The starting design is a 64-residue minibinder that lays two helices against a largely hydrophobic patch on a cyclase from Chlorobiaceae (the target sequence may be just one domain of it). Nobody has measured binding here: all structures and outcomes are computed predictions.

Target: MHIQHSVIIRKPLEEVEAYLIDISNNCVWQEDVTESGLLTDGVIGKGTKAFEVRNIMNFPLRTEWKITAYQPGSSFSFASTSSVAPYEGTFNLEAVDMSTKVTFSFTIFHSGFNALFDPFMQGIFSRRFRKNLETLMTILENS

Starting binder: NKKKKKKKKEAFRMMIQMFFLLYLIFFVSRRLEEDEDDEEAKKQLERFRNAVAALNKQLPRLFQ

In silico complex, binder last:
Amino acid sequence: MHIQHSVIIRKPLEEVEAYLIDISNNCVWQEDVTESGLLTDGVIGKGTKAFEVRNIMNFPLRTEWKITAYQPGSSFSFASTSSVAPYEGTFNLEAVDMSTKVTFSFTIFHSGFNALFDPFMQGIFSRRFRKNLETLMTILENS
Amino acid sequence: NKKKKKKKKEAFRMMIQMFFLLYLIFFVSRRLEEDEDDEEAKKQLERFRNAVAALNKQLPRLFQ
């Protein structure tokens, strides 16, 4: 299952990037994240590990994940290291005039019978991620 | 009637949550087919099954 959504934020790329890479902000702009934290020390980048507790359909799920790639000024990617449903994704940032286009890409790995659920699950996750990106935009533009 | 409409919304929300839990049970069941000694998967399966059972118990009461 693959989801992709974009938002244009009227802020410079460096400001948007700084907010996004700070994983402690995830519970601020992602309404469904109730707790987030680092599992590793040091500067956030490739190899950084974190956990999240996310409410999906009012059911809390704890996941652990890591940053698998980081290209400053461009993108960072992540993958689950402990999750009921394994996943990976990428944030891409692109300067558009004086604004920043943020593209969120997300994939849940499954086989066989889970594909029957994809139209339903895709709708649920797409709506949530779209709202989270809109909240991110609102926070950054009103700060 | 607001009370009846509120109960109907709650029942719909519970049915959606049950469907999501069944989706999660499928993931965990696949892990246990591949490694029947996966203790974390066993704990999650029990957690999800208990949650489904609780929802099944509550749904009929919302239609009384």
């Amino acid at each position: 299952m693959h989801i992709q959504h974009s938002v244009i934020i009227r802020k410079p790329l460096e400001e948007v990037e700084a907010y996004l890479i700070d994983i402690s902000n995830n519970c601020v702009w992602q309404e469904d994240v109730t707790e987030s934290g680092l599992l590793t020390d040091g500067v956030i980048g490739k190899g950084t590990k974190a956990f999240e507790v996310r409410n999906i359909m009012n059911f809390p799920l704890r996941t652990e994940w890591k940053i698998t790639a980081y290209q400053p000024g461009s993108s960072f990617s992540f993958a689950s290291t402990s999750s009921v449903a394994p996943y990976e994704g990428t944030f891409n940032l692109e300067a558009v005039d004086m604004s920043t286009k943020v593209t969120f890409s997300f994939t849940i790995f499954h086989s066989g019978f889970n594909a029957l659920f994809d139209p339903f699950m895709q709708g649920i996750f797409s709506r949530r991620f779209r709202k989270n990106l809109e909240t991110l935009m609102t926070i950054l533009e009103n700060s | 009637n607001k009370k009846k409409k509120k109960k109907k919304k709650e029942a719909f929300r519970m049915m959606i949550q049950m469907f999501f839990l069944l989706y999660l049970i499928f993931f965990v069941s696949r892990r246990l087919e591949e490694d029947e000694d996966d203790e974390e998967a066993k704990k999650q399966l029990e957690r999800f099954r208990n949650a489904v059972a609780a929802l099944n118990k509550q749904l009929p009461r919302l239609f009384q």

Helix 1 supplies most of the interface. Its I16, F19, F20, Y23 and F26 cover target residues including M57, N114, F117, F120 and M121, while its L24, F27 and V28 gather around target V84. From helix 2, R47, F48 and A51 lean on target F59. Each variant is built on the best design so far, which I call the reference, and compared with it.

F19L/Y23L scores below the starting design. In the reference, both helix 1 rings touch target F117, with F19 also reaching the target's F120 and Y23 its N114 and M121. Leucine stays hydrophobic but probably covers less of this surface. The variant has no reliable placement, so its new contacts are unknown.

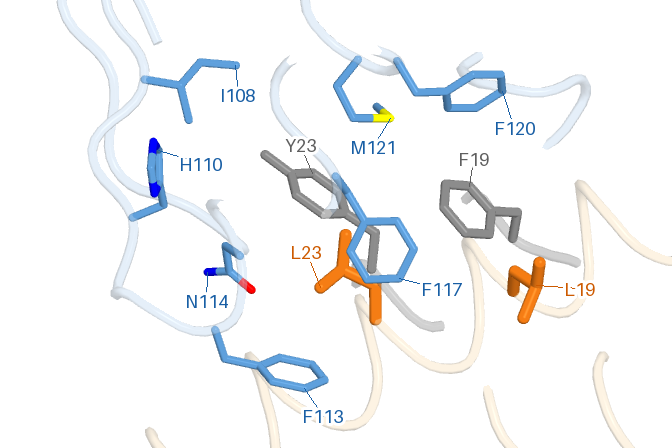
F19L/Y23L beside target N114, F117, F120 and M121, with old side chains in gray, new ones in orange and target residues in blue. Each close-up shows one of several predicted models, with close polar atoms joined by dashes; the text counts only contacts that most of the models share.

F19S/F20W brings a large predicted loss. Binder F20 normally sits among target I56, M57, L61 and M121. Tryptophan may crowd that space, while serine removes the neighboring ring that lay against target F117 and F120. Without a trustworthy pose, either explanation is possible.

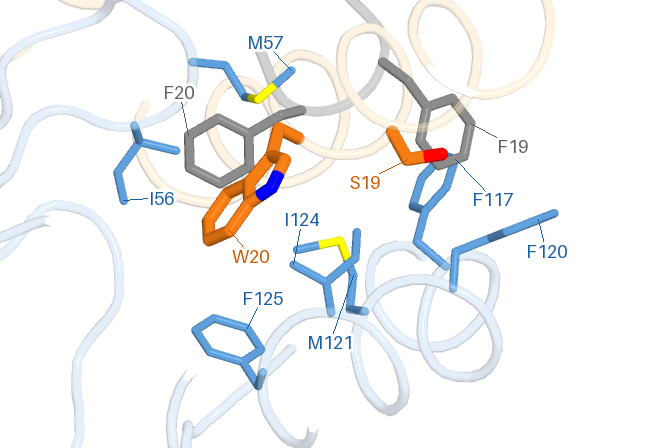
F19S/F20W with target I56, M57, F117, F120 and M121.

With F27D/R47E, predicted affinity falls sharply. Binder F27 fills a site formed by target V84, A85, P86, I108, H110 and N114, and binder R47 lies along target F59 while hydrogen bonding to the target backbone at P60. Burying aspartate is costly, and glutamate cannot donate that hydrogen bond, which may be why no convincing complex emerges.

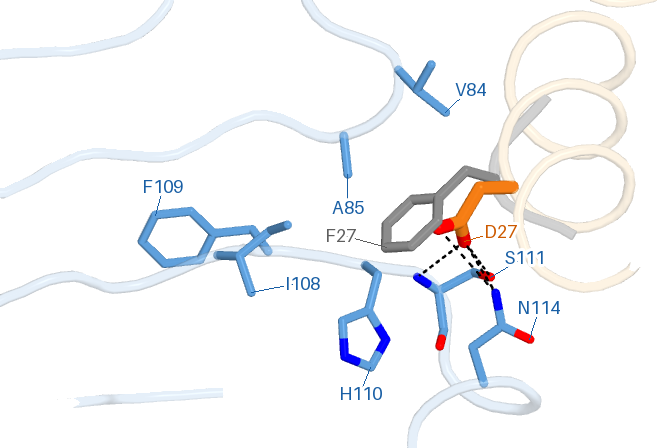
F27D among target V84, A85, I108, H110 and N114.

F20Q/R30I makes the modelled interaction much weaker. Binder R30, on helix 1, only grazes target S111, so the more obvious suspect is the polar glutamine in the hydrophobic surroundings of F20. The two replacements are not separated, though, and the binder's position becomes uncertain.

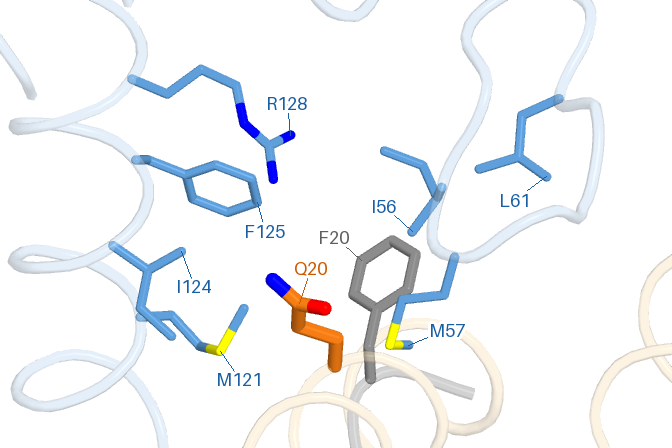
F20Q near target I56, M57, L61 and M121.

The modelled interface deteriorates badly with F19Y/V28S. Both replacements put a hydroxyl at a nonpolar contact, one on the ring facing target F117 and F120, the other where valine met target V84. The cost of stripping water from those groups is a plausible cause, but there is no dependable structure to check.

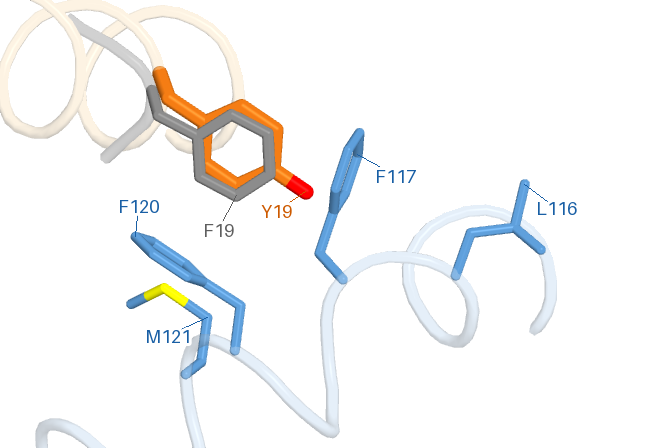
F19Y next to target L116, F117, F120 and M121.

F20M/R47M scores far below the reference. Methionine at binder position 20 is greasy but lacks the broad, rigid ring that lay between target M57 and M121. At 47 it cannot reproduce arginine's side-chain hydrogen bonding. The docking is again unresolved, and hydrophobicity alone seems insufficient for this pair.

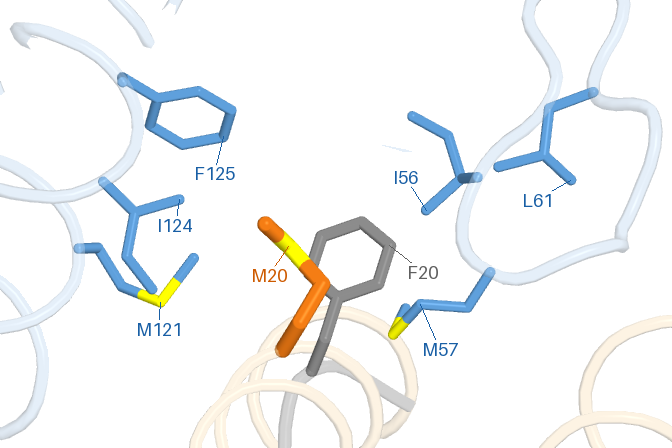
F20M with target I56, M57, L61 and M121.

R47N/F48M, both on helix 2, is a predicted loss. The original residues both contact target F59, and binder F48 extends to target L61 and V84. Asparagine may be too short to reach the backbone of target P60, or methionine may fit less well. The model is too unsure of the complex to decide.

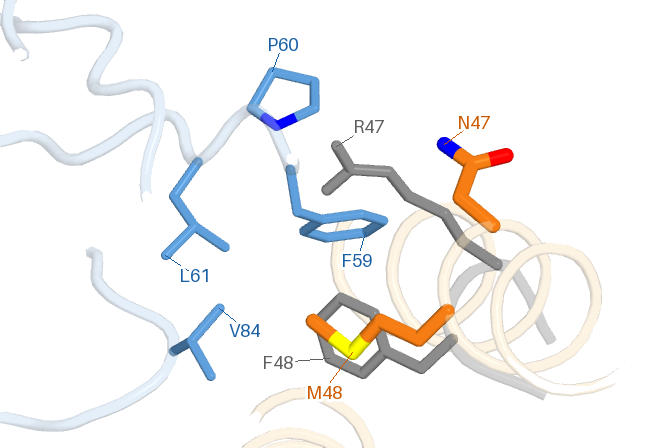
R47N/F48M beside target F59, P60, L61 and V84.

For L24W/R31F, predicted affinity falls steeply. Binder L24 nestles against target L61 and V84, whereas R31, farther along helix 1, just skims target S83 and V84. An indole could be too bulky for the leucine's place, although the variant yields no credible pose that would show a clash.

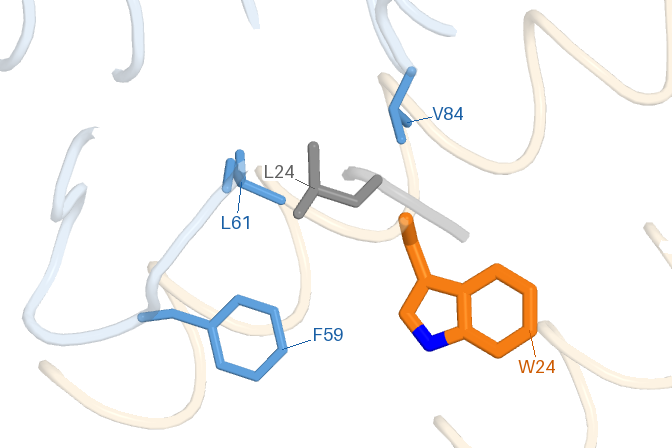
L24W laid onto the earlier design's pose, with target F59, L61 and V84.

F26G/F48L scores above the reference and takes its place. On helix 1, glycine gives up the ring's contacts with target F113 and N114, keeping only a faint touch on the latter. Leucine at 48 retains target F59 but lets go of L61 and V84. Meanwhile binder Y23 gains a backbone hydrogen bond with target N114. Smaller side chains may let the helices settle better, but neither replacement can be credited alone. Both carry forward.

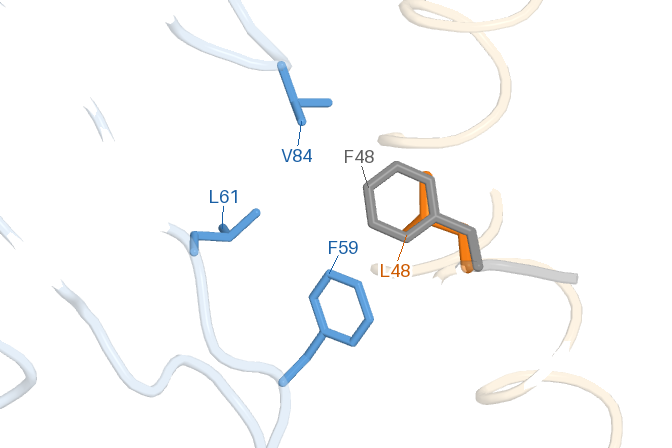
F48L with target F59, L61 and V84.

L24T/A51V produces a large predicted loss. In this reference, binder L24 spans target F59, L61 and V84, while the shorter, more polar threonine scarcely reaches V84. Binder I16 also loses target F120, and binder F20 loses target L61. Valine at 51 still meets target F59 as alanine did, so the contacts point toward position 24 without proving it.

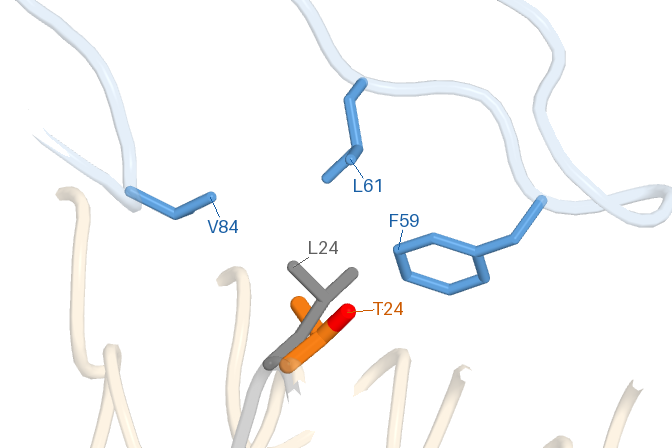
L24T near target F59, L61 and V84.

Predicted affinity rises with F20Y, which is kept. Tyrosine preserves the ring's contacts with target I56, M57, M121 and F125 and drops L61, while binder V28 regains target V84. No new hydrogen bond appears, so the contacts do not clearly explain the gain. The earlier tryptophan, glutamine and methionine results fit a preference for a ring of this size, though each came with a second replacement.

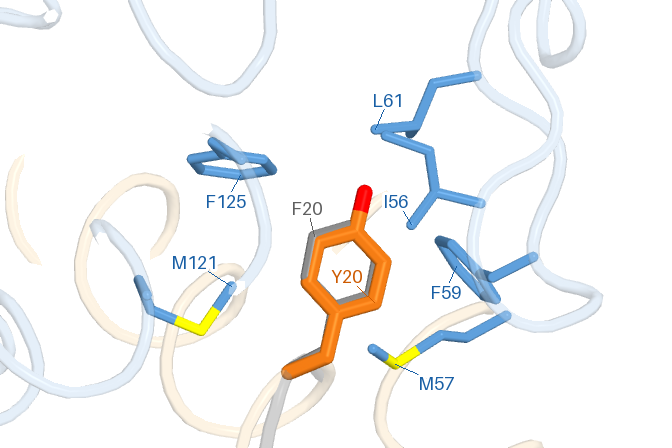
F20Y among target I56, M57, L61, M121 and F125.

With Q17R/Y23W, the modelled interface improves, and both replacements enter the reference. On helix 1, arginine keeps glutamine's contact and backbone hydrogen bond with target M57 and adds a bond to the target's N58 backbone. Tryptophan retains tyrosine's interactions with target N114, F117, M121 and F125, extends to M1 and I108, and hydrogen bonds to D118. Binder Y20 does lose target F125. The indole's wide surface and NH donor seem well suited here, but the arginine may share the credit.

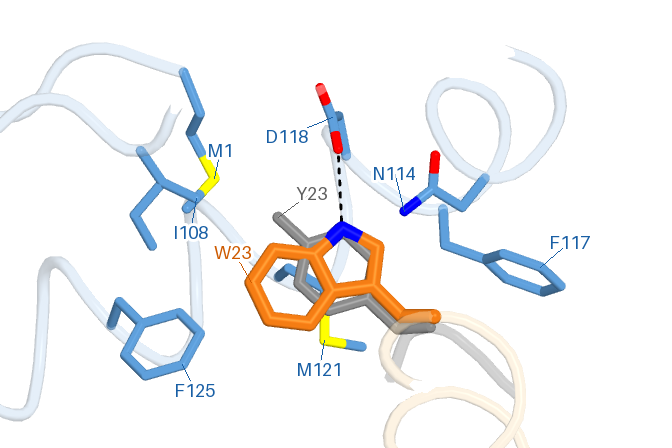
Y23W with target M1, I108, N114, F117, D118, M121 and F125.

R17I/L21F scores far below this reference. Isoleucine touches target I56 and M57 but forfeits arginine's hydrogen bonds to that loop. One helical turn along, phenylalanine keeps leucine's contact with target F59 and adds I56. Other contacts shift in both directions, and binder W23 loses its bond to target D118. The extra nonpolar contact apparently does not repay the lost polar interactions.

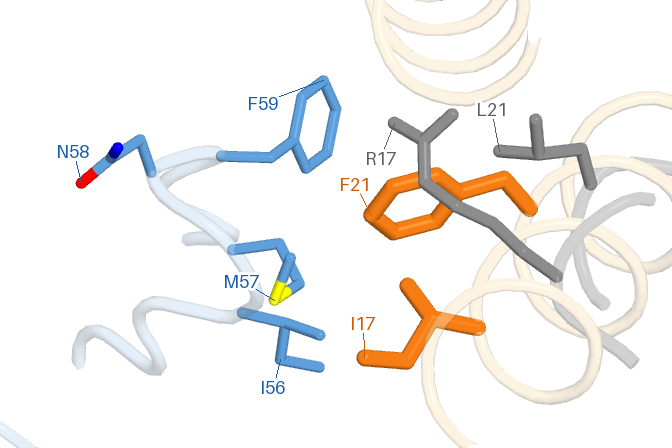
R17I/L21F beside target I56, M57, N58 and F59.

R31M leaves predicted affinity essentially unchanged and is not kept. Arginine brushes target S83 and V84, and methionine brushes only V84. Binder L24 loses its contact with target V84 at no evident cost. This fits position 31 being on the rim of the interface.

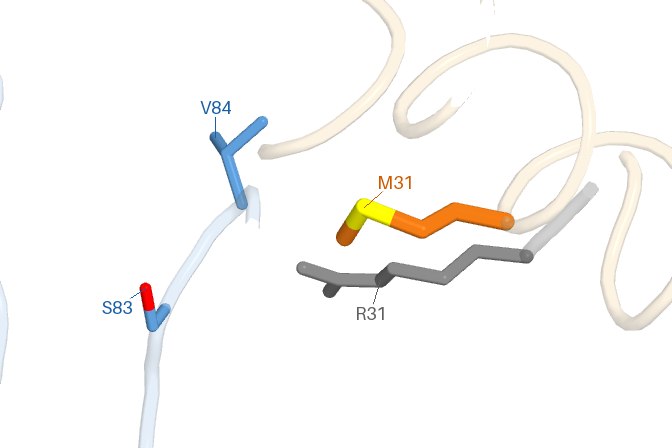
R31M next to target S83 and V84.

The modelled interaction gets weaker with L21R/L48M. Both positions keep target F59, the arginine adds hydrogen bonds to the target backbone at M57 and N58, and the methionine reaches target V84. These contacts do not explain the loss. Possibly it is costly to partly bury another positive charge beside binder R17, which already engages the same loop residues.

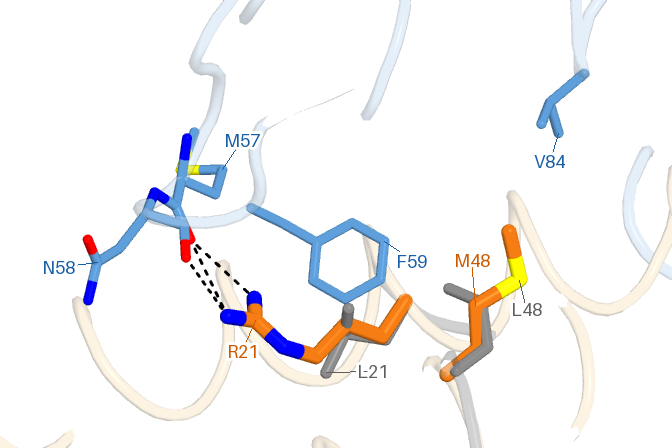
L21R/L48M with target M57, N58, F59 and V84.

L24W/R47K comes out as a predicted loss. Tryptophan keeps target L61 but trades F59 and V84 for A85 and I108. Lysine stays against target F59 without the hydrogen bond to P60. Binder Y20 recovers target F125, but that seems too little to offset the altered packing, the missing bond or both.

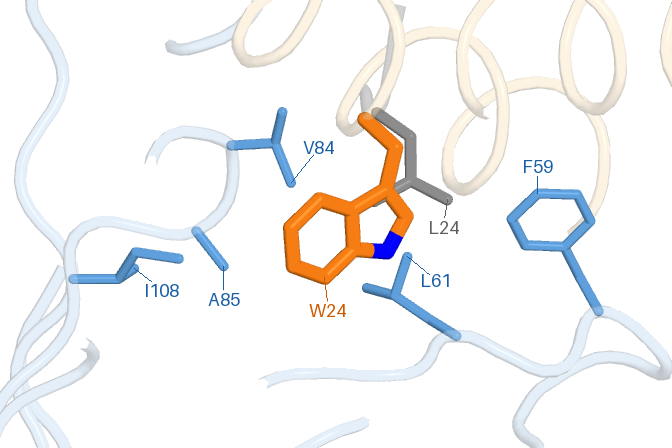
L24W among target F59, L61, V84, A85 and I108.

The best design overall carries Q17R/F20Y/Y23W/F26G/F48L. It scores far above the start, and its interface is predicted with confidence.

Final binder: NKKKKKKKKEAFRMMIRMFYLLWLIGFVSRRLEEDEDDEEAKKQLERLRNAVAALNKQLPRLFQ

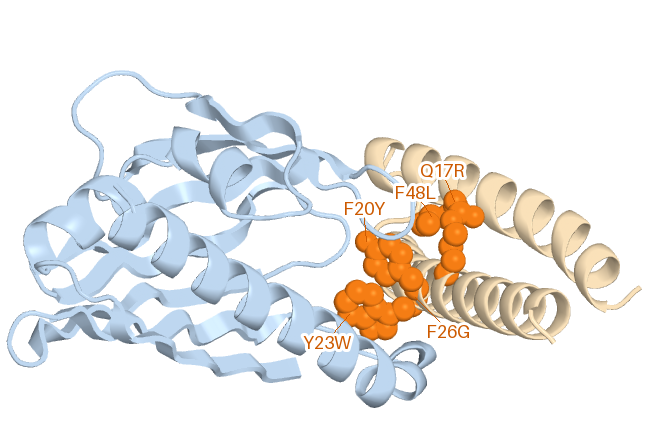
The whole final complex, with the target in pale blue, the binder in pale orange and side chains that differ from the start as orange spheres.

Against this target, the predictions favor an aromatic face on binder helix 1: F19 against target F117 and F120, tyrosine at 20 between target M57 and M121, tryptophan at 23 reaching target I108 and D118, and F27 by target P86 and H110. Only the tyrosine's advantage is isolated by a single replacement. Around target F59, they favor leucines at binder positions 21, 24 and 48, and the ring at binder position 26 appears dispensable alongside F48L. Arginines at binder positions 17 and 47 add hydrogen bonds to the backbone of the target's M57 to P60 loop.

The changes to avoid, all inferred from paired replacements, are shrinking the rings at binder positions 19, 20, 23 and 27, putting small polar or charged side chains into the hydrophobic face, using tryptophan at 20 or 24, and giving up either arginine's hydrogen bonds. Added contacts do not by themselves bring a predicted gain, so check what each new side chain displaces.